Designing a minibinder against a bS18 alanine N-acetyltransferase

The surface covered by the binder lay along an exposed edge of the target's β-sheet and the helix packed beside it. The edge strand offered free backbone hydrogen-bonding groups, leucines and valines formed a hydrophobic patch between strand and helix, and charged side chains, mostly acidic, lined the rim. The target was a [ribosomal protein bS18]-alanine N-acetyltransferase from Myxococcia, and the binder was an 88-residue miniprotein.

Target sequence: MTHHDLPKVMDIQRVAFTNPWSFDMVQKELTQEWSTVLLVEEDGPGGVEVRGFSIFWLVTDEMHLLNVAIDHAHRRRGLGRLVIEASLEKARAHKCRIATLEVRRSNDAAIALYGSLGFRAVGMRPAYYTDNREDAVVMIKDF

Starting binder: MEVEYWILAEDRETGDRILLRIRARSREAAERFLERKFPDYRSVLRIRARLSPSELKRPWKGFAVYDADNPGAYYFERKGFDVENVAV

Predicted structure:
């Protein structure tokens, strides 16, 4: 991802999340050595179009999946699964032992998707999400 | 500078989907490699990743192919192959 991609990433962020990351937070990930951003791209009439992204950290032998979103207009095409699978393979190539994430307790669809990718629930973080004080489910995948 | 591409490609006859993971200097070079090496497949979309500092220090010349519909399935990896200088 480059600075040219940031406007579209922010558009996707604002639609996908009730408490989206700020521009500064996303921009910071471009400069962090342990941070990886994957972009889903597709050719369109006006050129290359960004359809989604993932943001994750590779720290020692652990992957931390921080943020994943697909453009609302392009959901139900398997793109979320695809970008997460590519993210997990980069972690495997990095020799990570585990992957971990937090997800809203109410987000049944995301929990089911992560489950289909080999993640399992292992705990909760009480009142983790500040907008509505929702608990986070902590999920882990073993490589 | 090289970038890592993951091309989702679909076999024109069977519909089988693969992910082709390669490093190339451009989108066009990555797509050209797919056309030359995997001519039965059409490109559907790409995942683009900037290489990390550790990846830049340890260049990988080659490609990997995965089953896009069964993510734990690894078809093969070929090393020591220069994606941009493939002889036809």
């Amino acid at each position: 991802m480059t600075h040219h991609d940031l406007p579209k990433v922010m558009d996707i962020q604002r639609v996908a999340f009730t408490n989206p990351w700020s521009f500064d937070m996303v921009q910071k990930e471009l400069t962090q050595e342990w941070s990886t951003v994957l972009l889903v791209e597709e050719d369109g009439p006006g050129g290359v179009e960004v359809r989604g992204f993932s943001i994750f950290w590779l720290v020692t032998d652990e992957m931390h999946l921080l943020n994943v979103a697909i453009d609302h207009a392009h959901r139900r095409r398997g793109l979320g699964r695809l970008v997460i699978e590519a993210s997990l393979e980069k972690a495997r190539a990095h020799k990570c032992r585990i992957a971990t994430l937090e997800v809203r307790r109410s987000n049944d669809a995301a929990i089911a998707l992560y489950g289909s990718l080999g993640f399992r629930a292992v705990g909760m973080r009480p009142a983790y999400y500040t907008d509505n004080r929702e608990d986070a489910v902590v999920m882990i995948k073993d490589f | 500078m090289e970038v890592e591409y993951w091309i989702l490609a679909e076999d024109r006859e069977t519909g089988d989907r693969i992910l082709l993971r390669i490093r190339a200097r451009s989108r066009e070079a990555a797509e050209r490699f797919l056309e030359r090496k995997f001519p039965d497949y059409r490109s559907v979309l790409r995942i683009r990743a900037r290489l990390s500092p550790s990846e830049l220090k340890r260049p990988w010349k080659g490609f990997a192919v995965y089953d896009a519909d069964n993510p734990g399935a690894y078809y093969f990896e070929r090393k020591g192959f220069d994606v941009e200088n493939v002889a036809v």

All structures and binding outcomes described here came from computation, and none was measured.

In the starting model, the binder's third strand paired with the target's edge strand, R46 and R48 making backbone hydrogen bonds to target E41 and L39. The face of the binder's sheet lay against the target helix carrying L82, A86, E89 and K90. Each variant was built on the best design so far, called the reference, and compared with it. Mutations always refer to binder residues.

The first variant was W6F/E55D. W6, on the binder's first strand, packed against target A86 and E89, while E55, in its second helix, formed a salt bridge with target K90. Predicted affinity was essentially unchanged, and neither mutation was kept. F6 covered the same residues and also touched K90, and D55 preserved the salt bridge. Both substitutions retained the character of the original side chain, which probably explains the tolerance.

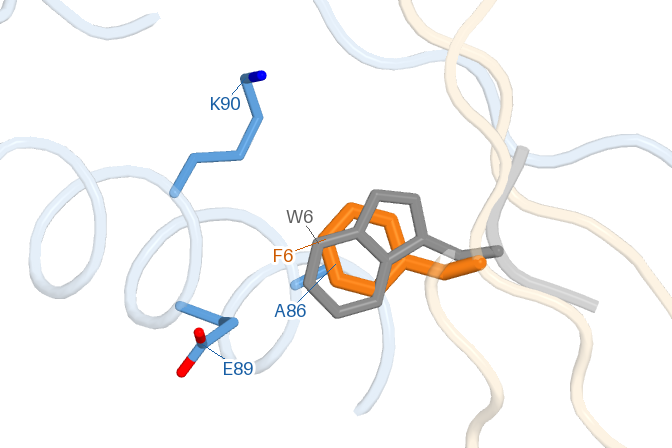
W6F beside target A86, E89 and K90, with the old side chain in gray, the new one in orange and target residues in blue. Only one of the repeated predictions is pictured each time, with dashes for its possible hydrogen bonds; the discussion ignores those that don't recur across predictions.

L19Q/R48F altered two strands at once. L19, on the second, rested on target L82, and R48, on the third, formed salt bridges with target D5 and E41. Predicted affinity decreased sharply, and the binder could no longer be placed with confidence. Putting a polar amide against a leucine and removing a positive charge from an acidic site were both plausible causes, but their effects could not be separated.

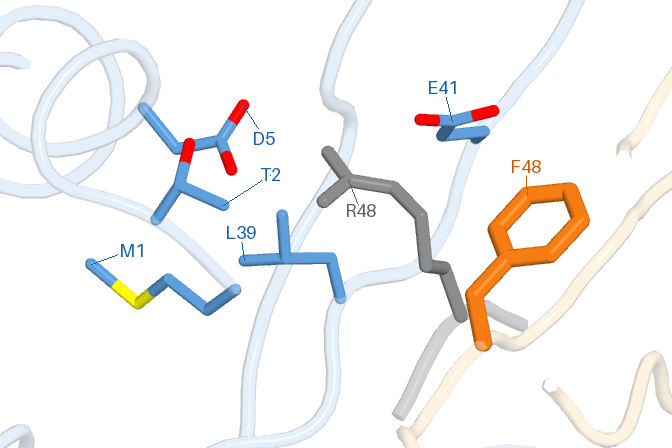
R48F with target M1, T2, D5, L39 and E41.

R27Q changed an arginine in the binder's first helix that leaned on target V48. The result was a large decrease in predicted affinity, with no reliable binding mode. That modest contact hardly explained it. The arginine may have contributed a longer-range attraction to the acidic edge strand, or helped the binder's own fold.

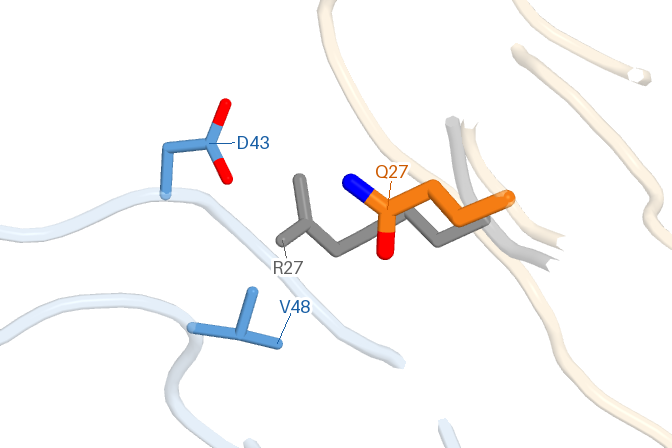
R27Q near target D43 and V48.

R48Y returned to the arginine that bridged target D5 and E41, this time as a single mutation. Predicted affinity decreased. The tyrosine kept the backbone hydrogen bond to target L39, packed on L39 and E41, and hydrogen-bonded to D5, while binder R27 picked up a salt bridge to E41. These contacts apparently did not make up for losing a positive charge between two carboxylates.

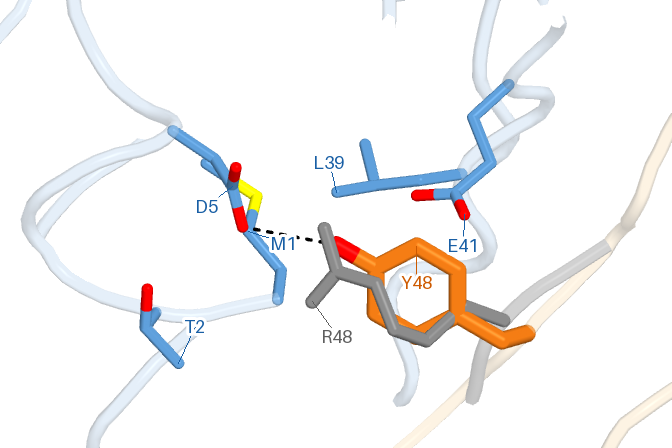
R48Y among target M1, T2, D5, L39 and E41.

In L45Y, a tyrosine replaced the third-strand leucine that packed against target V40 and E42. There was no appreciable change in predicted affinity, so the reference stood. The larger ring reached target R51, R77 and L79 and made hydrogen bonds to H74 and R77. However, the binder shifted, losing the salt bridge from its E4 to target K90 and the contact of its R27 with V48. Local gains seem to have been offset by losses elsewhere.

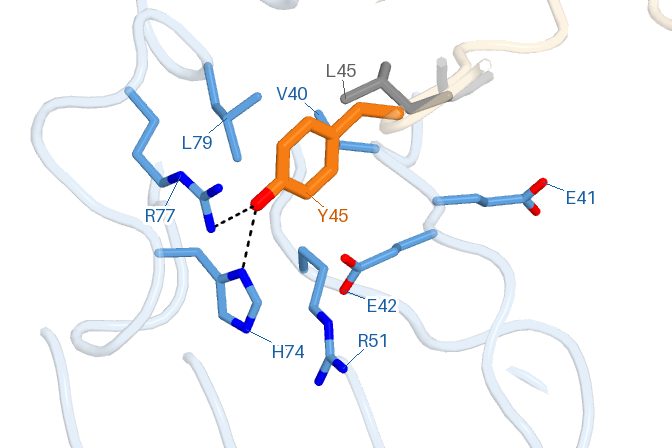
L45Y with target V40, E41, E42, R51, H74, R77 and L79.

P71M mutated a binder loop proline that sat against E85 on the target helix. Predicted affinity increased, and this variant became the reference. Methionine still packed on E85, and binder W6 now touched target K90 as well. A longer, flexible side chain may have fitted the helix surface better, or removing the proline may have relaxed the loop; the contacts changed too little to say.

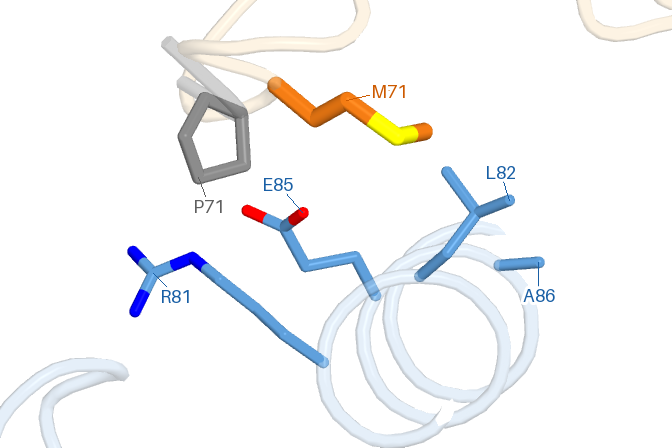
P71M beside target R81, L82, E85 and A86.

Next came L8S, at a first-strand leucine that packed on target L82. Predicted affinity decreased steeply. Serine scarcely reached L82, and the binder moved, bringing its L45 onto L82 but breaking the contacts of L45 with target E42 and of W6 with K90. A small polar side chain probably left the hydrophobic patch poorly covered.

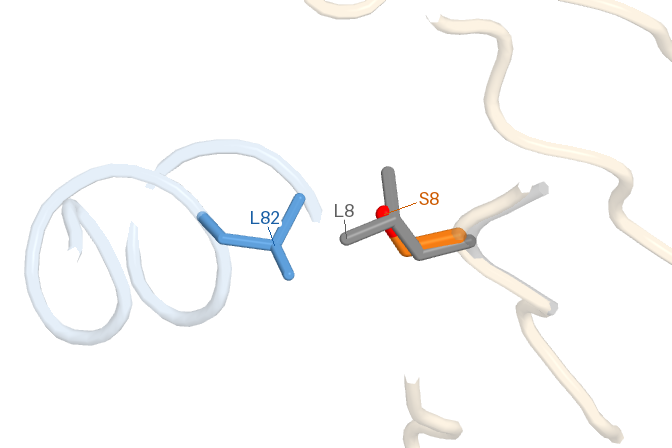
L8S opposite target L82.

R21E reversed the charge of a second-strand arginine that lay close to target K90, a pairing of like charges. A large decrease in predicted affinity followed. The glutamate made no persistent contact with the target, so it never formed the salt bridge with K90 that one might have expected. The same helix face carried E85 and E89, and the broader acidic surroundings may have mattered more than one lysine.

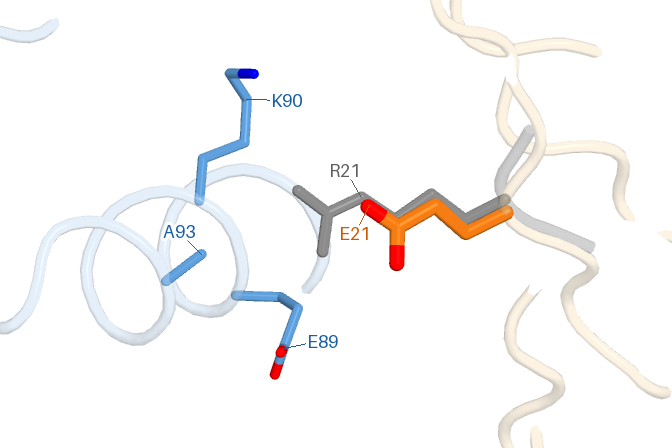
R21E near target E89, K90 and A93.

L45Y/R50Y combined two tyrosine substitutions. L45 packed on target V40 and E42, and R50, in the loop after the binder's third strand, hydrogen-bonded in the current reference to the backbone of target E29, L30, Q32 and S35. Predicted affinity decreased drastically, and no dependable complex emerged. Since L45Y alone had been neutral, albeit before P71M, suspicion fell mainly on R50Y. A guanidinium group can donate hydrogen bonds to several backbone carbonyls at once, which tyrosine cannot.

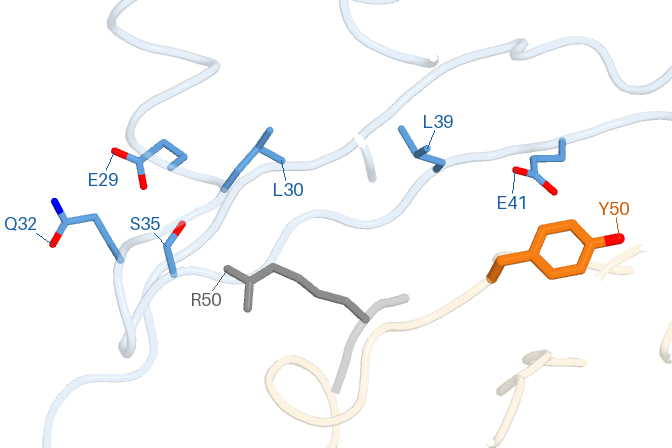
R50Y, with the variant laid onto the earlier design's pose, beside target E29, L30, Q32, S35, L39 and E41.

L8A tested another replacement for the leucine over target L82. Predicted affinity decreased, though less severely than with serine. Alanine also made only glancing contact with L82, and the binder again shifted, its W6, L45 and M71 losing target K90, E42 and E85, respectively. Together, the two variants suggested that this position needed bulk, and that polarity added to the penalty for losing it.

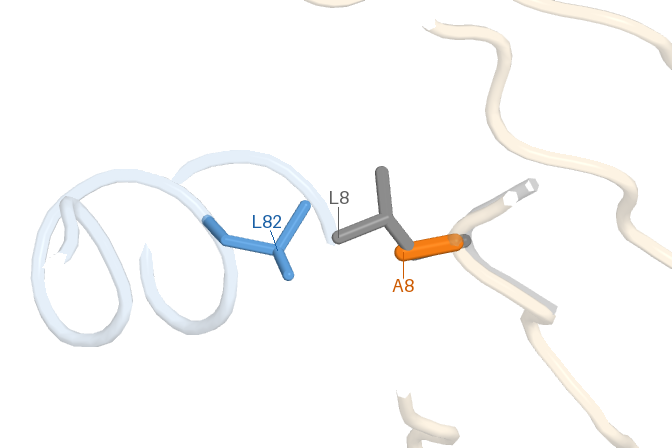
L8A opposite target L82.

I47V/A49E changed two residues on the pairing strand. I47 packed on target L38 and L82, while A49 only brushed target V37 and L38. Here the decrease in predicted affinity was large, and the modelled complex was too uncertain to interpret. Valine could have underfilled the hydrophobic patch, and glutamate could have forced a charge against it. Either or both might have been responsible.

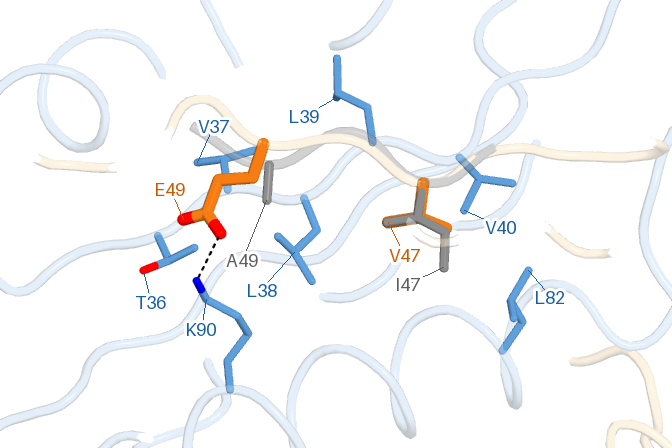
I47V/A49E with target T36, V37, L38, L39, V40, L82 and K90.

Y74M replaced a binder loop tyrosine that had no lasting contact with the target. Predicted affinity stayed about level, and the mutation was not retained. Methionine did not engage the target either, consistent with a position outside the working interface.

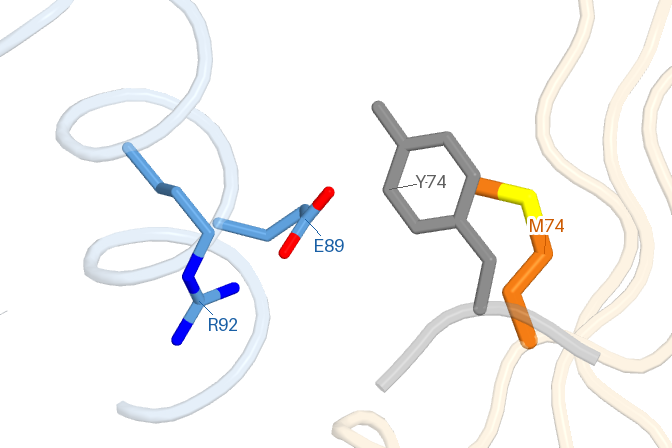
Y74M with target E89 and R92.

Y66F removed the hydroxyl from a tyrosine on the binder's fourth strand, which both packed against target E89 and hydrogen-bonded to it. Predicted affinity decreased greatly. The ring still lay on E89, but the hydrogen bond was gone, the binder shifted, and its W6 lost contact with target K90. A new salt bridge from binder R21 to E89 did not compensate. The hydroxyl probably satisfied a partly covered carboxylate and helped fix the binder's position on the helix.

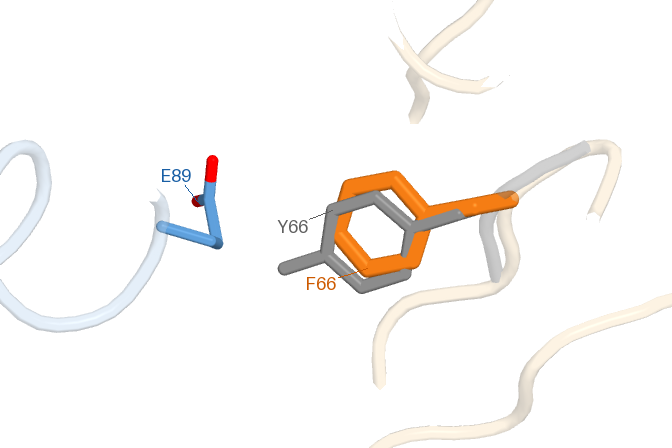
Y66F against target E89.

W6F/I47M involved the tryptophan on target A86, E89 and K90 and the isoleucine on target L38 and L82. This pair increased predicted affinity and joined P71M in the new reference. F6 kept the tryptophan's partners, whereas M47 extended its packing to target V40, V83 and A86. Binder R21 also formed a salt bridge with E89, and R48 packed on L39. The long, unbranched methionine seemed to reach further between strand and helix. Since W6F had been neutral alongside E55D, I47M was the likelier contributor, but it was never tested alone, and the smaller ring may have helped accommodate it.

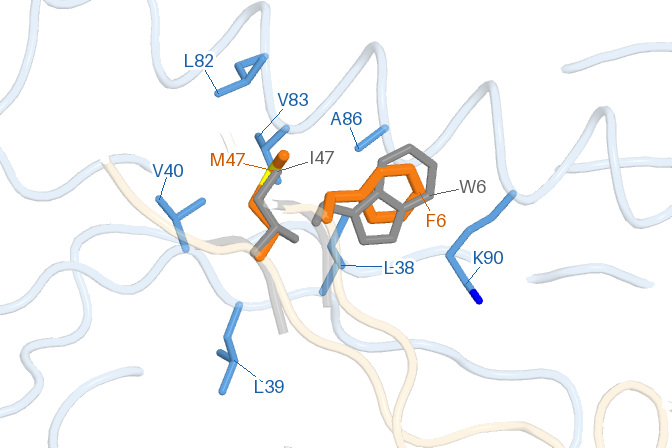
W6F/I47M with target L38, L39, V40, L82, V83, A86 and K90.

P53H mutated a proline in the binder's second helix that rested on target E33. Predicted affinity held roughly steady, leaving the reference in place. Histidine packed on the same loop residue without finding a new partner, suggesting that this peripheral site was not very selective.

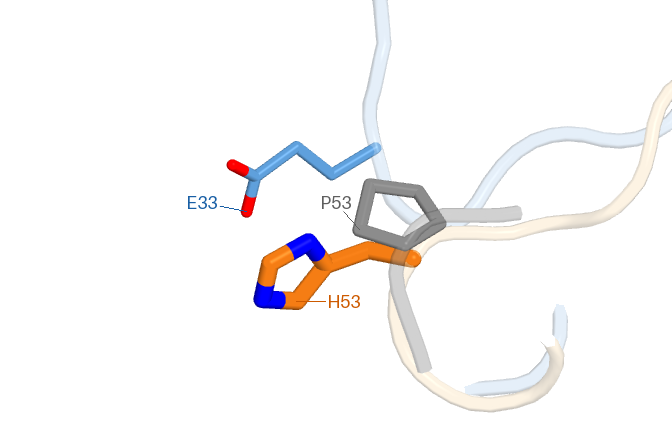
P53H beside target E33.

R21D/R27H replaced two arginines: R21, now paired with target E89 while still near K90, and R27, which lay on target V48. Predicted affinity decreased by a wide margin. H27 kept the V48 contact, but D21 had no stable partner and the binder shifted. The result echoed R21E, again suggesting that an acid was unwelcome near E89. However, R27 had also been sensitive to mutation, so the loss could not be assigned to one position.

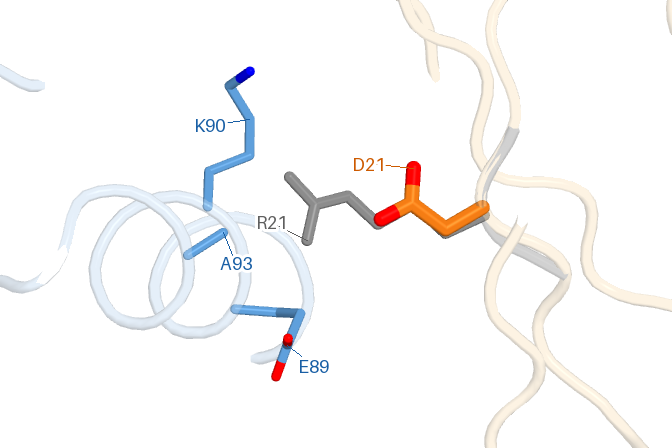
R21D near target E89, K90 and A93.

F76E put an acid in place of a phenylalanine on the binder's fifth strand that made no consistent contact with the target. Predicted affinity increased, and the mutation was carried into the reference. The glutamate did not engage the target either, so interface contacts offered no explanation. An indirect effect on the binder's fold or surface was possible.

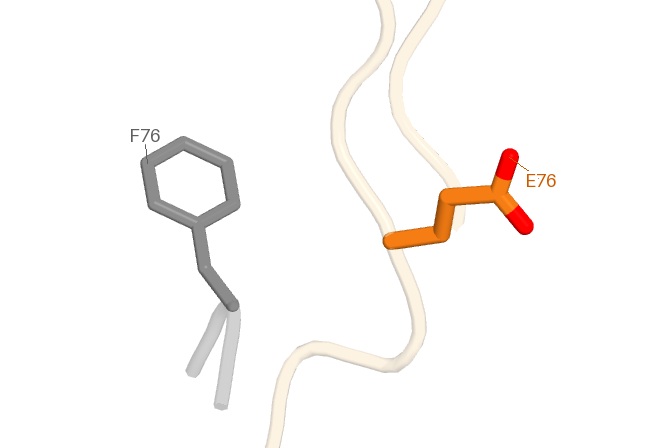
F76E, with the old binder laid onto the new pose and no target residue close enough to be drawn.

The best design overall was therefore W6F/I47M/P71M/F76E. Its predicted affinity showed a large increase over the starting binder, and its interface was modelled with confidence.

Final binder: MEVEYFILAEDRETGDRILLRIRARSREAAERFLERKFPDYRSVLRMRARLSPSELKRPWKGFAVYDADNMGAYYEERKGFDVENVAV

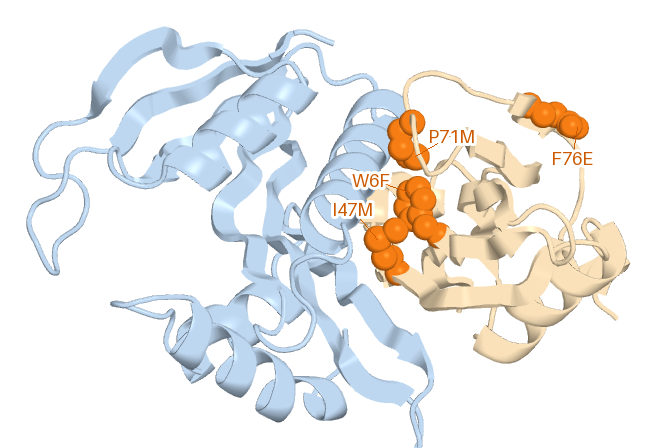
The whole final complex, with the target in pale blue, the binder in pale orange and the side chains that differ from the start as orange spheres.

For this target, the predictions favored a binder that paired a strand with target L39 and E41 and filled the adjacent hydrophobic patch around L38, V40, L82, V83 and A86. On the binder, that meant methionine at 47, modelled together with phenylalanine at 6, and leucines retained at 8 and 19 near target L82. Methionine was also preferred to proline at 71, against target E85, and glutamate to phenylalanine at 76, away from the interface.

Around the rim, the predictions favored positive charges and hydrogen-bond donors: binder R48 between target D5 and E41, R50 against the backbone near L30, R21 and the Y66 hydroxyl at E89, and R27 beside V48. Binder R46, facing target E41 and D43, and E4 and E55, facing K90, supplied further salt bridges whose importance was not tested directly. Binder positions 45, 53 and 74 tolerated a substitution without predicted gain. The changes to avoid were small residues at 8, acids at 21, loss of the hydroxyl at 66, and neutral replacements for the arginines at 27, 48 and probably 50.